# Changing a minibinder against the phosphatase KdsC

The target is bacterial 3-deoxy-D-manno-octulosonate 8-phosphate phosphatase, KdsC. The site is a patch of helix and loop where two tryptophans lie among charged side chains.

Target sequence: MVHLPNSIKEKARDIKLVVFDVDGVLTDGTLSYSESGEEVKHFNVKDGVGIKLLNTYDIVTAVISAKDSAPLRKRIADLDIPHFYPACKDKWEKLSELMNELWVEPNEVCYVGDDVIDLKVMKRIGLSITPADGFWLVKEHSDLITDAAGGKGVAREVADIVLGSRMPLEEAYIKAMLPEFEKTINI

Starting 88-residue minibinder: MSFKEEYQLALEAIEKGDRKLLEETMNKYDIPPSLVLGHYKRKAMEAKSEEEFFMILEKVKKYGPPEFKEEVDKFYEEVKEAGKLPFQ

The two are predicted to dock like this:
């Protein structure tokens, strides 16, 4: 992280919106099915702090997922992520609508995805990031590959990249000690 | 050609008043109208005079896709109602 190429640091400085896929990014990609459908997902608490910290610095966060499930909806609600698009059939069209809503240009968007469904978006935005265990074709087209695998702190690492491009990370994390930050953290 | 260059072609088509080029570029490269509209909303909010603001909006309504006429009018009314016009 500390030794990112200058070209990546420059892209990260321009980011106003960070968009996450879910399965294989915020999770390890495991789906836990019963006759009632997917009832459990395994998220990482490290990502919650990362996402909340991004919002604290006025970097908007969003989640766009091709799937929809009760555990996903609950986690997103707990994190107070302002832009959540489950059961999305066209991620590029949805992101384009969000960019219009937020007055954000493509070069101001960071997208974190792990599989071919994300590739069209990732080729068109400013900073593309994939987890360590992302699909090989997506890795070839990404600006950066995280050290973390899906479900193992990817969003925390993305927050470190984006905030670390602008300030010393210790300074960024001082805001995590403030009462306002503690009010927005859910377990 | 990169998406940045493809997107810039669509913006340039509006600047030239070339509706045919705009439609061809947007369809060929899957450039959603909402993305282009968002760009011009941002430019209008950066305007330094009333004349510049309306010149940008009228250009977009005239040379953009037909649905832009209604969308631009909605944008103007929202900004006016919120008291956020850049030239007040």
């Amino acid at each position: 992280m500390v030794h990112l190429p200058n070209s990546i640091k420059e892209k990260a400085r321009d980011i106003k919106l960070v968009v996450f896929d879910v399965d294989g990014v915020l999770t390890d990609g495991t789906l836990s099915y019963s006759e009632s459908g997917e009832e459990v997902k395994h998220f990482n608490v490290k990502d919650g702090v990362g996402i909340k910290l991004l919002n604290t610095y006025d970097i908007v966060t969003a989640v766009i997922s091709a799937k929809d499930s009760a555990p996903l909806r609950k986690r997103i609600a707990d994190l107070d992520i302002p832009h959540f698009y489950p059961a999305c059939k066209d991620k590029w069209e949805k992101l384009s609508e969000l960019m219009n809503e937020l007055w954000v240009e493509p070069n101001e968007v960071c997208y974190v995805g792990d599989d071919v469904i994300d590739l069209k978006v990732m080729k068109r935005i400013g900073l593309s990031i994939t987890p360590a265990d992302g699909f090989w074709l997506v890795k070839e087209h990404s600006d950066l590959i995280t050290d973390a695998a899906g479900g193992k702190g990817v969003a925390r690492e993305v927050a470190d990249i984006v905030l670390g491009s602008r300030m010393p990370l210790e300074e960024a994390y001082i805001k995590a000690m403030l009462p306002e930050f503690e009010k927005t953290i859910n377990i | 050609m990169s998406f940045k260059e493809e997107y810039q072609l669509a913006l340039e088509a509006i600047e030239k008043g070339d509706r045919k080029l705009l439609e061809e570029t947007m369809n060929k490269y899957d450039i959603p109208p909402s993305l282009v509209l968002g760009h011009y909303k941002r430019k209008a909010m950066e305007a330094k005079s009333e004349e510049e603001f309306f010149m940008i909006l009228e250009k977009v309504k005239k040379y953009g896709p037909p649905e832009f006429k209604e969308e631009v009018d909605k944008f103007y009314e929202e900004v006016k109602e919120a008291g956020k016009l850049p030239f007040q």

All structures and binding effects here are computed, and none is measured.

At the start, binder Phe3, Pro32 and Leu35 gather around target Trp92, while binder Asp30 pairs with target Lys120 and Arg124. The binder's third helix runs past target Asn100 and the loop from Trp103 to Glu108.

## Mutant 1: Y29E and G38Q

With Y29E and G38Q, the binder is predicted to bind more tightly. In helix 3, Gly38 offers only a backbone hydrogen bond to target Asn100, whereas Gln38 bonds to the target backbone at Asn100 and Val104 and rests against Trp103. In helix 2, Glu29 gives up tyrosine's backbone bond to target Arg124, which binder Lys4 now contacts. Filling the space beside glycine is a plausible source of the gain, though neither change is isolated. Both carry forward.

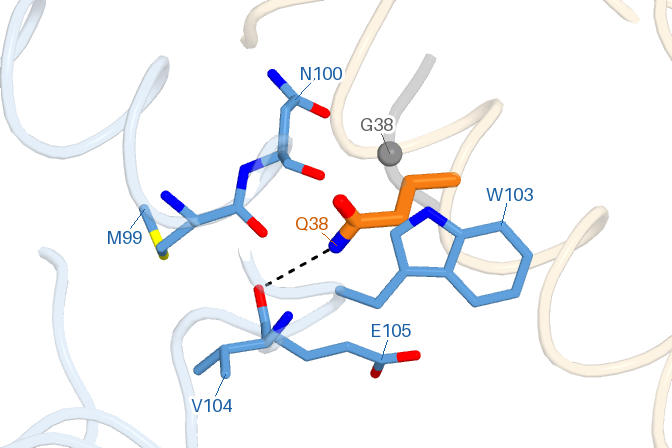
G38Q beside target Asn100, Trp103 and Val104, with the old side chain gray, the new one orange and target residues blue. The close-ups each come from a single predicted structure, whose polar contacts are dashed; some don't hold up in repeat predictions, and the text doesn't count them.

## Mutant 2: R42H and M45D

Against the best design so far, the R42H/M45D mutant ranks far lower for predicted binding. Arg42, in helix 3, forms a salt bridge with target Glu108 and a hydrogen bond to the Trp103 backbone. The shorter histidine keeps only packing against that tryptophan. One turn along, Asp45 puts a charge beside the same ring in place of hydrophobic methionine. Either change could be costly, and neither is kept.

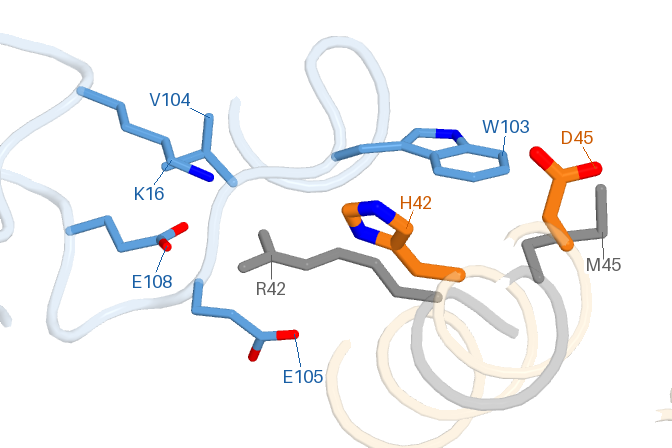
R42H and M45D near target Trp103, Glu105 and Glu108.

## Mutant 3: F3Q and R42V

Built from the best design so far, the F3Q/R42V mutant is modelled as a much weaker binder. It has no reliable placement on the target, so its contacts cannot be read. The changes remove the helix 1 ring that lies against target Trp92 and Arg124, along with the charge that pairs with target Glu108, probably weakening both ends of the interface. Both are dropped.

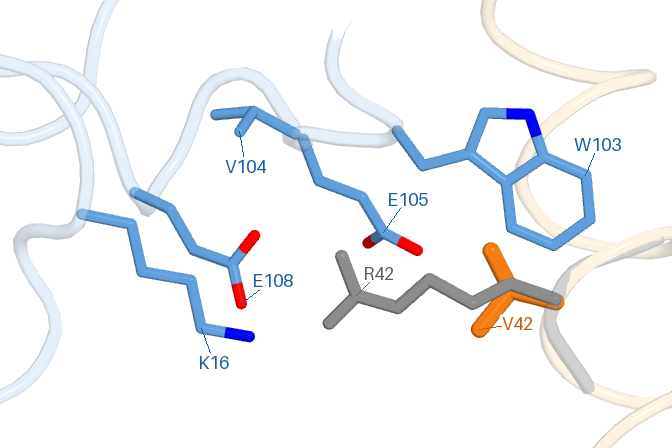
R42V laid onto the earlier design's pose, near target Trp103 and Glu108.

## Mutant 4: K4D and K41Y

The K4D/K41Y mutant loses predicted affinity. Lys4, in helix 1, contacts target Arg124 and bonds to the Ile125 backbone, despite the like charge of target Lys11 nearby. The short aspartate makes no lasting contact. In helix 3, Tyr41 leans on target Trp103 as lysine does, so position 4 is the more visible suspect. Neither change stays.

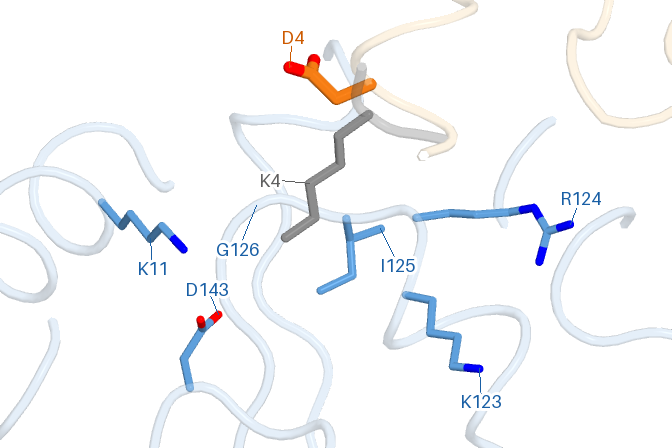
K4D near target Lys11, Arg124 and Ile125.

## Mutant 5: L35A and K41L

With L35A and K41L, the binder is expected to bind far less tightly, and no dependable complex emerges. Leu35, in helix 3, nestles against target Trp92 and Met99, and alanine is probably too small to fill that hydrophobic space. Replacing Lys41 beside target Trp103 may also contribute. The pair is discarded.

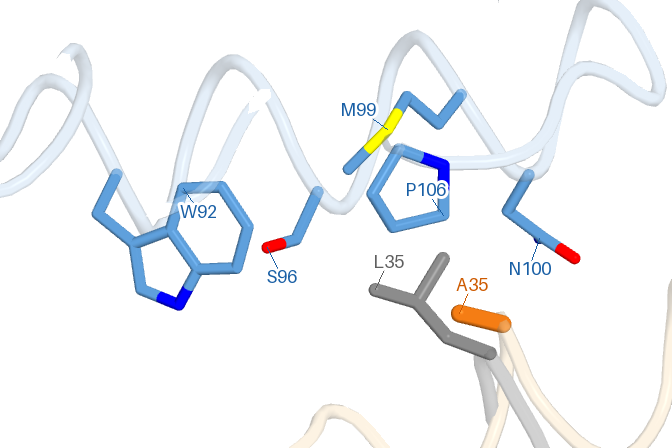
L35A beside target Trp92 and Met99.

## Mutant 6: E29W and P32Y

Compared with the best design so far, the E29W/P32Y mutant ranks lower for computed binding. Trp29 only grazes target Arg124, as glutamate does. Tyr32 extends proline's contact with target Trp92 to Glu93 and Ser96, so the contacts do not explain the decline. Proline's rigidity may help shape the loop before helix 3. Neither change is kept.

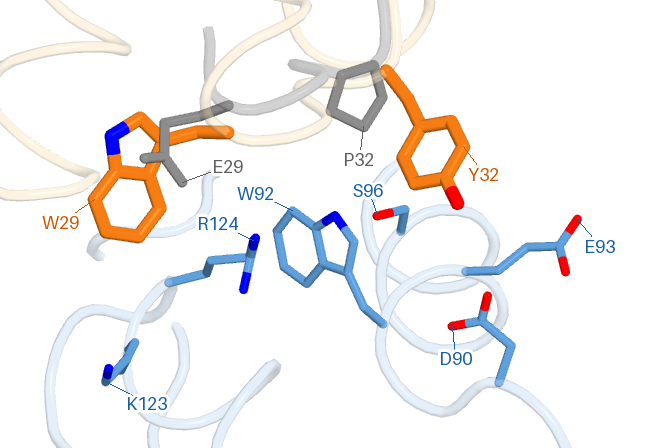
P32Y and E29W with target Trp92, Glu93, Ser96 and Arg124.

## Mutant 7: S34N and Q38G

Made from the best design so far, the S34N/Q38G mutant is the weaker binder in the prediction. Early in helix 3, Asn34 still bonds to target Asn100, now through backbone. Gly38 loses glutamine's bonds to the target backbone and its packing against Trp103, which seems the likelier cost. Both changes are set aside.

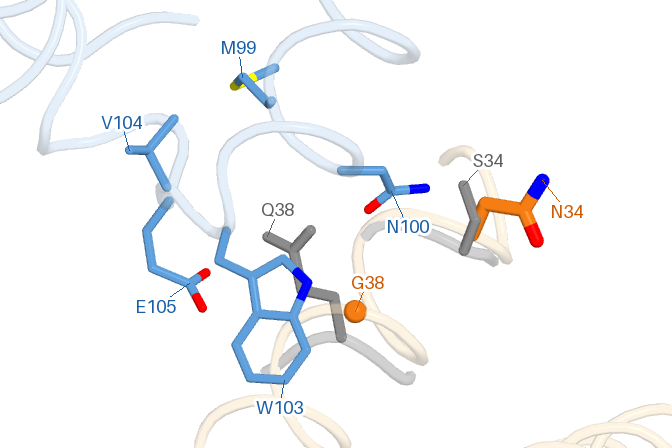
Q38G and S34N near target Asn100, Trp103 and Val104.

## Mutant 8: Y7L and Q38G

The Y7L/Q38G mutant suffers a large loss of predicted affinity, and its position on the target is uncertain. Besides removing Gln38, it replaces the helix 1 tyrosine that touches target Pro106. Binder Tyr7 bonds to target Glu105 in mutant 7, so leucine may remove a fallback contact. Neither change carries forward.

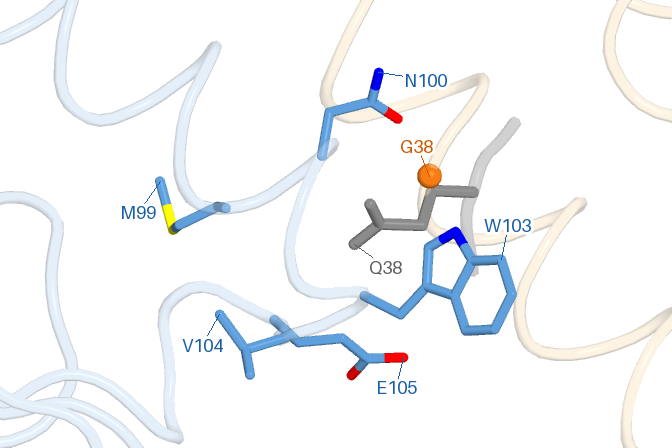
Q38G with target Asn100, Trp103 and Glu105.

## Mutant 9: I14L and F68W

With I14L and F68W, the binder is computed to bind more tightly. Neither position 14 in helix 1 nor position 68 in helix 5 holds a target contact, before or after. Elsewhere, binder Asp30 regains a backbone bond to target Trp92 and a salt bridge to Lys120, while binder Gln38 loses its bond to target Asn100. Altered packing within the binder may be responsible, but that is an inference. Both changes join the best design so far.

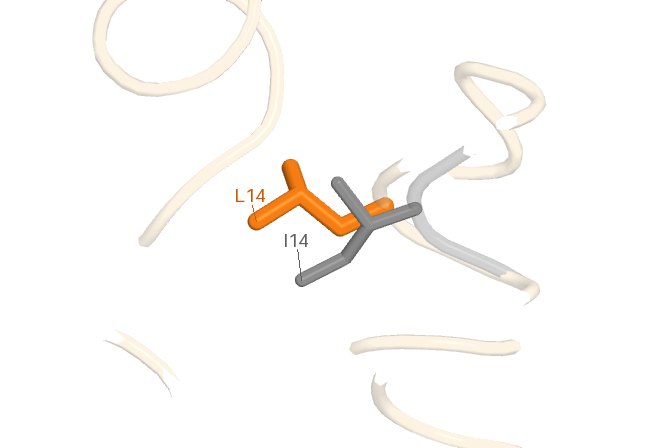
I14L, with no target residue close enough to draw.

## Mutant 10: P33A and Q38G

Benchmarked against the best design so far, the P33A/Q38G mutant ranks far lower for predicted binding. Gly38 gives up packing against target Trp103 and the bond to the Val104 backbone. Position 33 has no steady contact with either side chain, although proline may help start helix 3. Both changes are dropped.

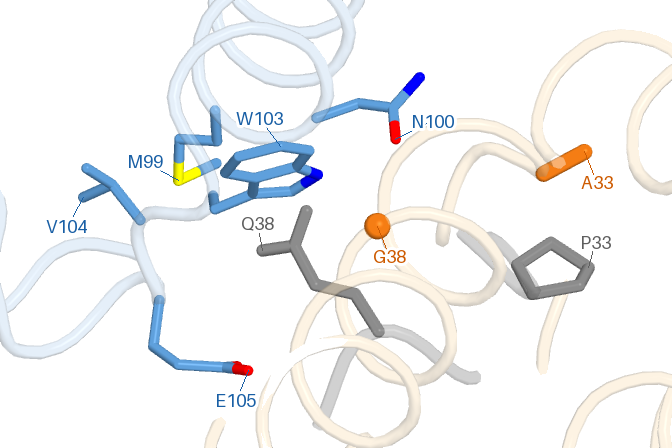
Q38G and P33A with target Asn100, Trp103 and Val104.

## Mutant 11: E29Y and Q38G

Derived from the best design so far, the E29Y/Q38G mutant is predicted to be a much weaker binder. It undoes mutant 1. Tyr29 recovers its backbone bond to target Arg124, but binder Lys4 loses its contacts and Gly38 merely brushes target Asn100. The recovered bond apparently cannot offset these losses, and the reversal is not kept.

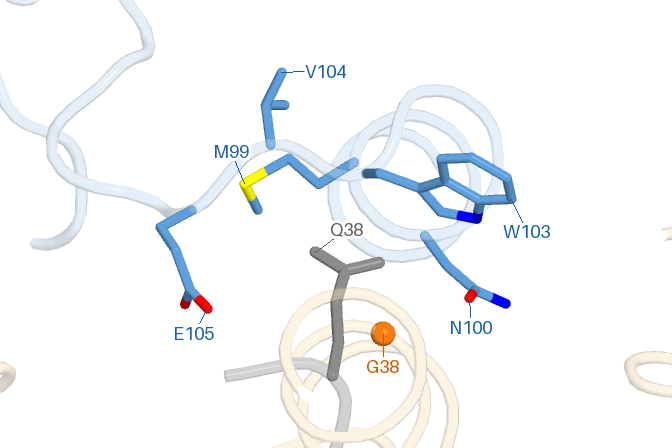
Q38G facing target Asn100, Trp103 and Val104.

## Mutant 12: E29Y and P33A

The E29Y/P33A mutant loses computed affinity and is set aside. Tyr29 again bonds to target Arg124 as binder Lys4 disengages, and Ala33 makes no lasting contact. Each change fares worse when paired with Q38G, which suggests that losing the side chain at 38 drives much of those larger declines.

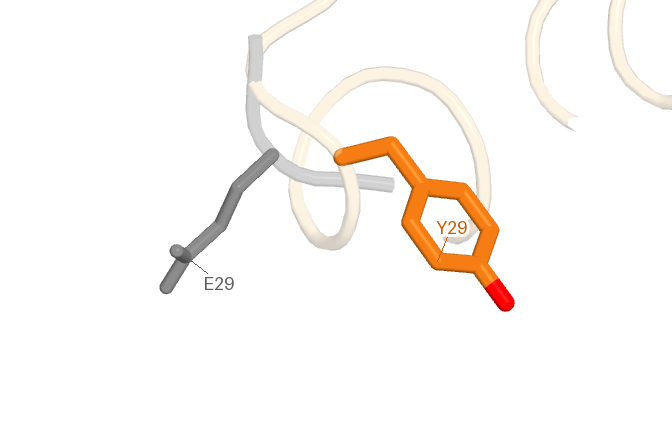
E29Y, with no target residue near enough to appear.

## Mutant 13: K4E and Q38G

With K4E and Q38G, the binder is modelled to bind far less tightly. Glu4 loses lysine's contacts with target Arg124 and Ile125, and Gly38 loses glutamine's with target Trp103 and Val104. Binder Arg42 also lets go of the target backbone. As in mutant 4, an acid at position 4 finds no steady partner despite the positive charges nearby. Neither change stays.

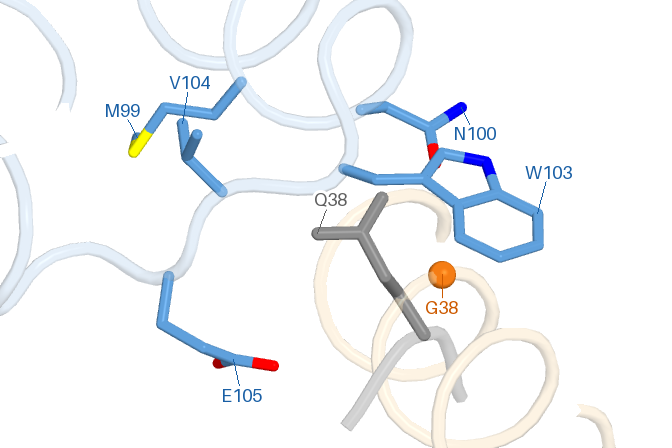
Q38G alongside target Trp103, Val104 and Glu105.

## Mutant 14: Q38S and R42F

Set against the best design so far, the Q38S/R42F mutant ranks far lower for predicted binding, and its bound arrangement is unresolved. Serine probably lacks glutamine's reach to the target loop, and phenylalanine cannot replace arginine's salt bridge to target Glu108. Both are discarded.

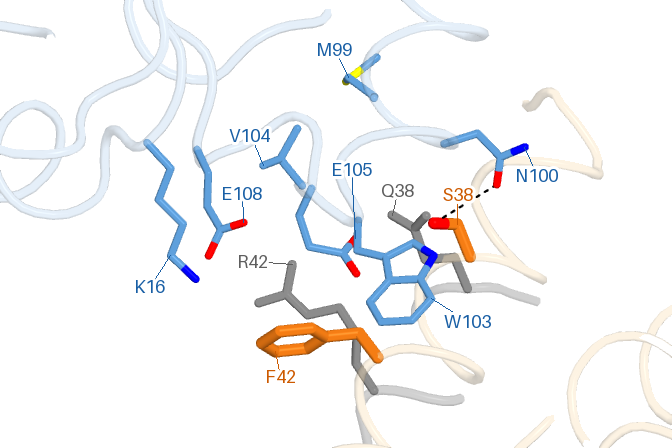
R42F and Q38S with target Trp103, Val104 and Glu108.

## Mutant 15: Q38M and R42H

Built on the best design so far, the Q38M/R42H mutant is computed to be a much weaker binder. Met38 trades glutamine's hydrogen bond for packing across target Met99, Trp103, Val104 and Glu105. His42 bonds to target Glu105 and the Trp103 backbone but lacks the Glu108 salt bridge. Binder Asp30 also loses its links to target Trp92 and Lys120. The missing charge pairs may explain the drop, and the mutant is not kept.

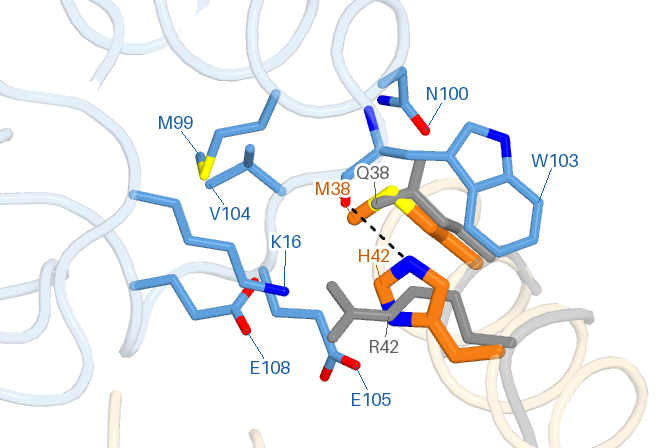
R42H and Q38M near target Met99, Trp103, Glu105 and Glu108.

## Mutant 16: E29Y and Q38M

The E29Y/Q38M mutant gains predicted affinity. Met38 lacks glutamine's hydrogen bond, but its flexible, nonpolar chain lies along target Asn100, Trp103, Val104 and Glu105. Binder Tyr29 and Asp30 gain backbone bonds to target Arg124, and binder Phe3 reaches target Pro106, while binder Lys4 disengages. E29Y also appears in two mutants that rank lower, so methionine, alone or with tyrosine, probably supplies the benefit. Both changes carry forward.

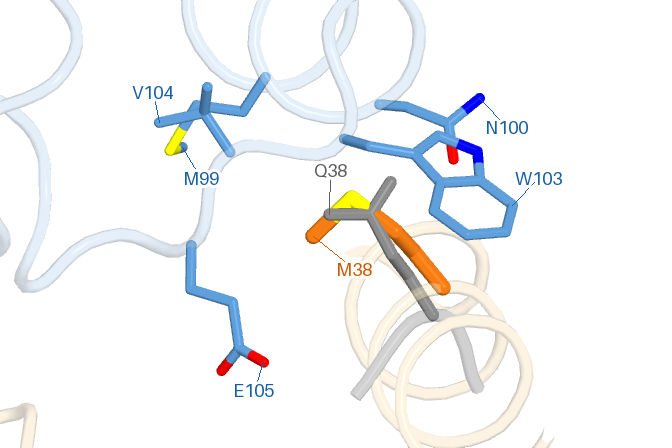
Q38M beside target Asn100, Trp103, Val104 and Glu105.

## Mutant 17: S34Q and R42H

With S34Q and R42H, the binder is predicted to bind far less tightly. Gln34 rests against target Asn100, which serine hardly reaches. His42 hydrogen-bonds to the target loop but loses arginine's salt bridges to Glu105 and Glu108, and binder His39 loses its bond to target Glu105. Histidine is shorter than arginine and mostly neutral, so the result again points to reach and charge at position 42. Neither change is kept.

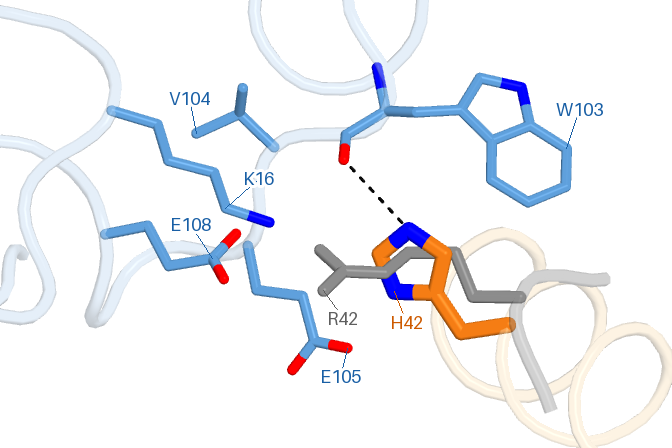
R42H near target Trp103, Glu105 and Glu108.

## The final design

Mutant 16 is the best overall and ranks far above the start for predicted binding. It carries I14L, G38M and F68W, with position 29 back at tyrosine, and its interface is modelled with confidence.

Final sequence: MSFKEEYQLALEALEKGDRKLLEETMNKYDIPPSLVLMHYKRKAMEAKSEEEFFMILEKVKKYGPPEWKEEVDKFYEEVKEAGKLPFQ

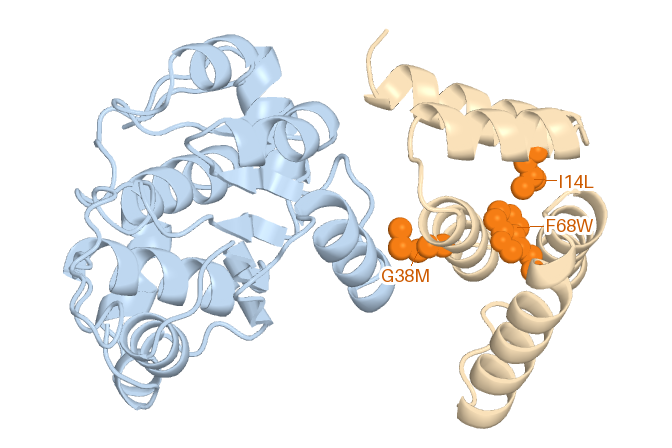
The final complex, with the target pale blue, the binder pale orange and the I14L, G38M and F68W side chains as orange spheres.

## What this target wants from a binder

Because changes come in pairs, each single-position preference is an inference. Along the target's Trp103 loop, the predictions favor a long side chain at binder position 38, methionine or else glutamine, and arginine at 42 to pair with target Glu105 and Glu108. Binder Lys41, Met45 and Phe75 complete the packing around that tryptophan.

Around target Trp92, they favor keeping the binder's hydrophobic Phe3, Pro32 and Leu35, with acidic Asp30 facing target Lys120. Away from the interface, they favor binder Leu14 and Trp68 together.

The clearest things to avoid in the binder are glycine at 38 and histidine, valine or phenylalanine at 42. With less evidence, the predictions also disfavor acids at 4 or 45, glutamine at 3 and alanine at 33 or 35.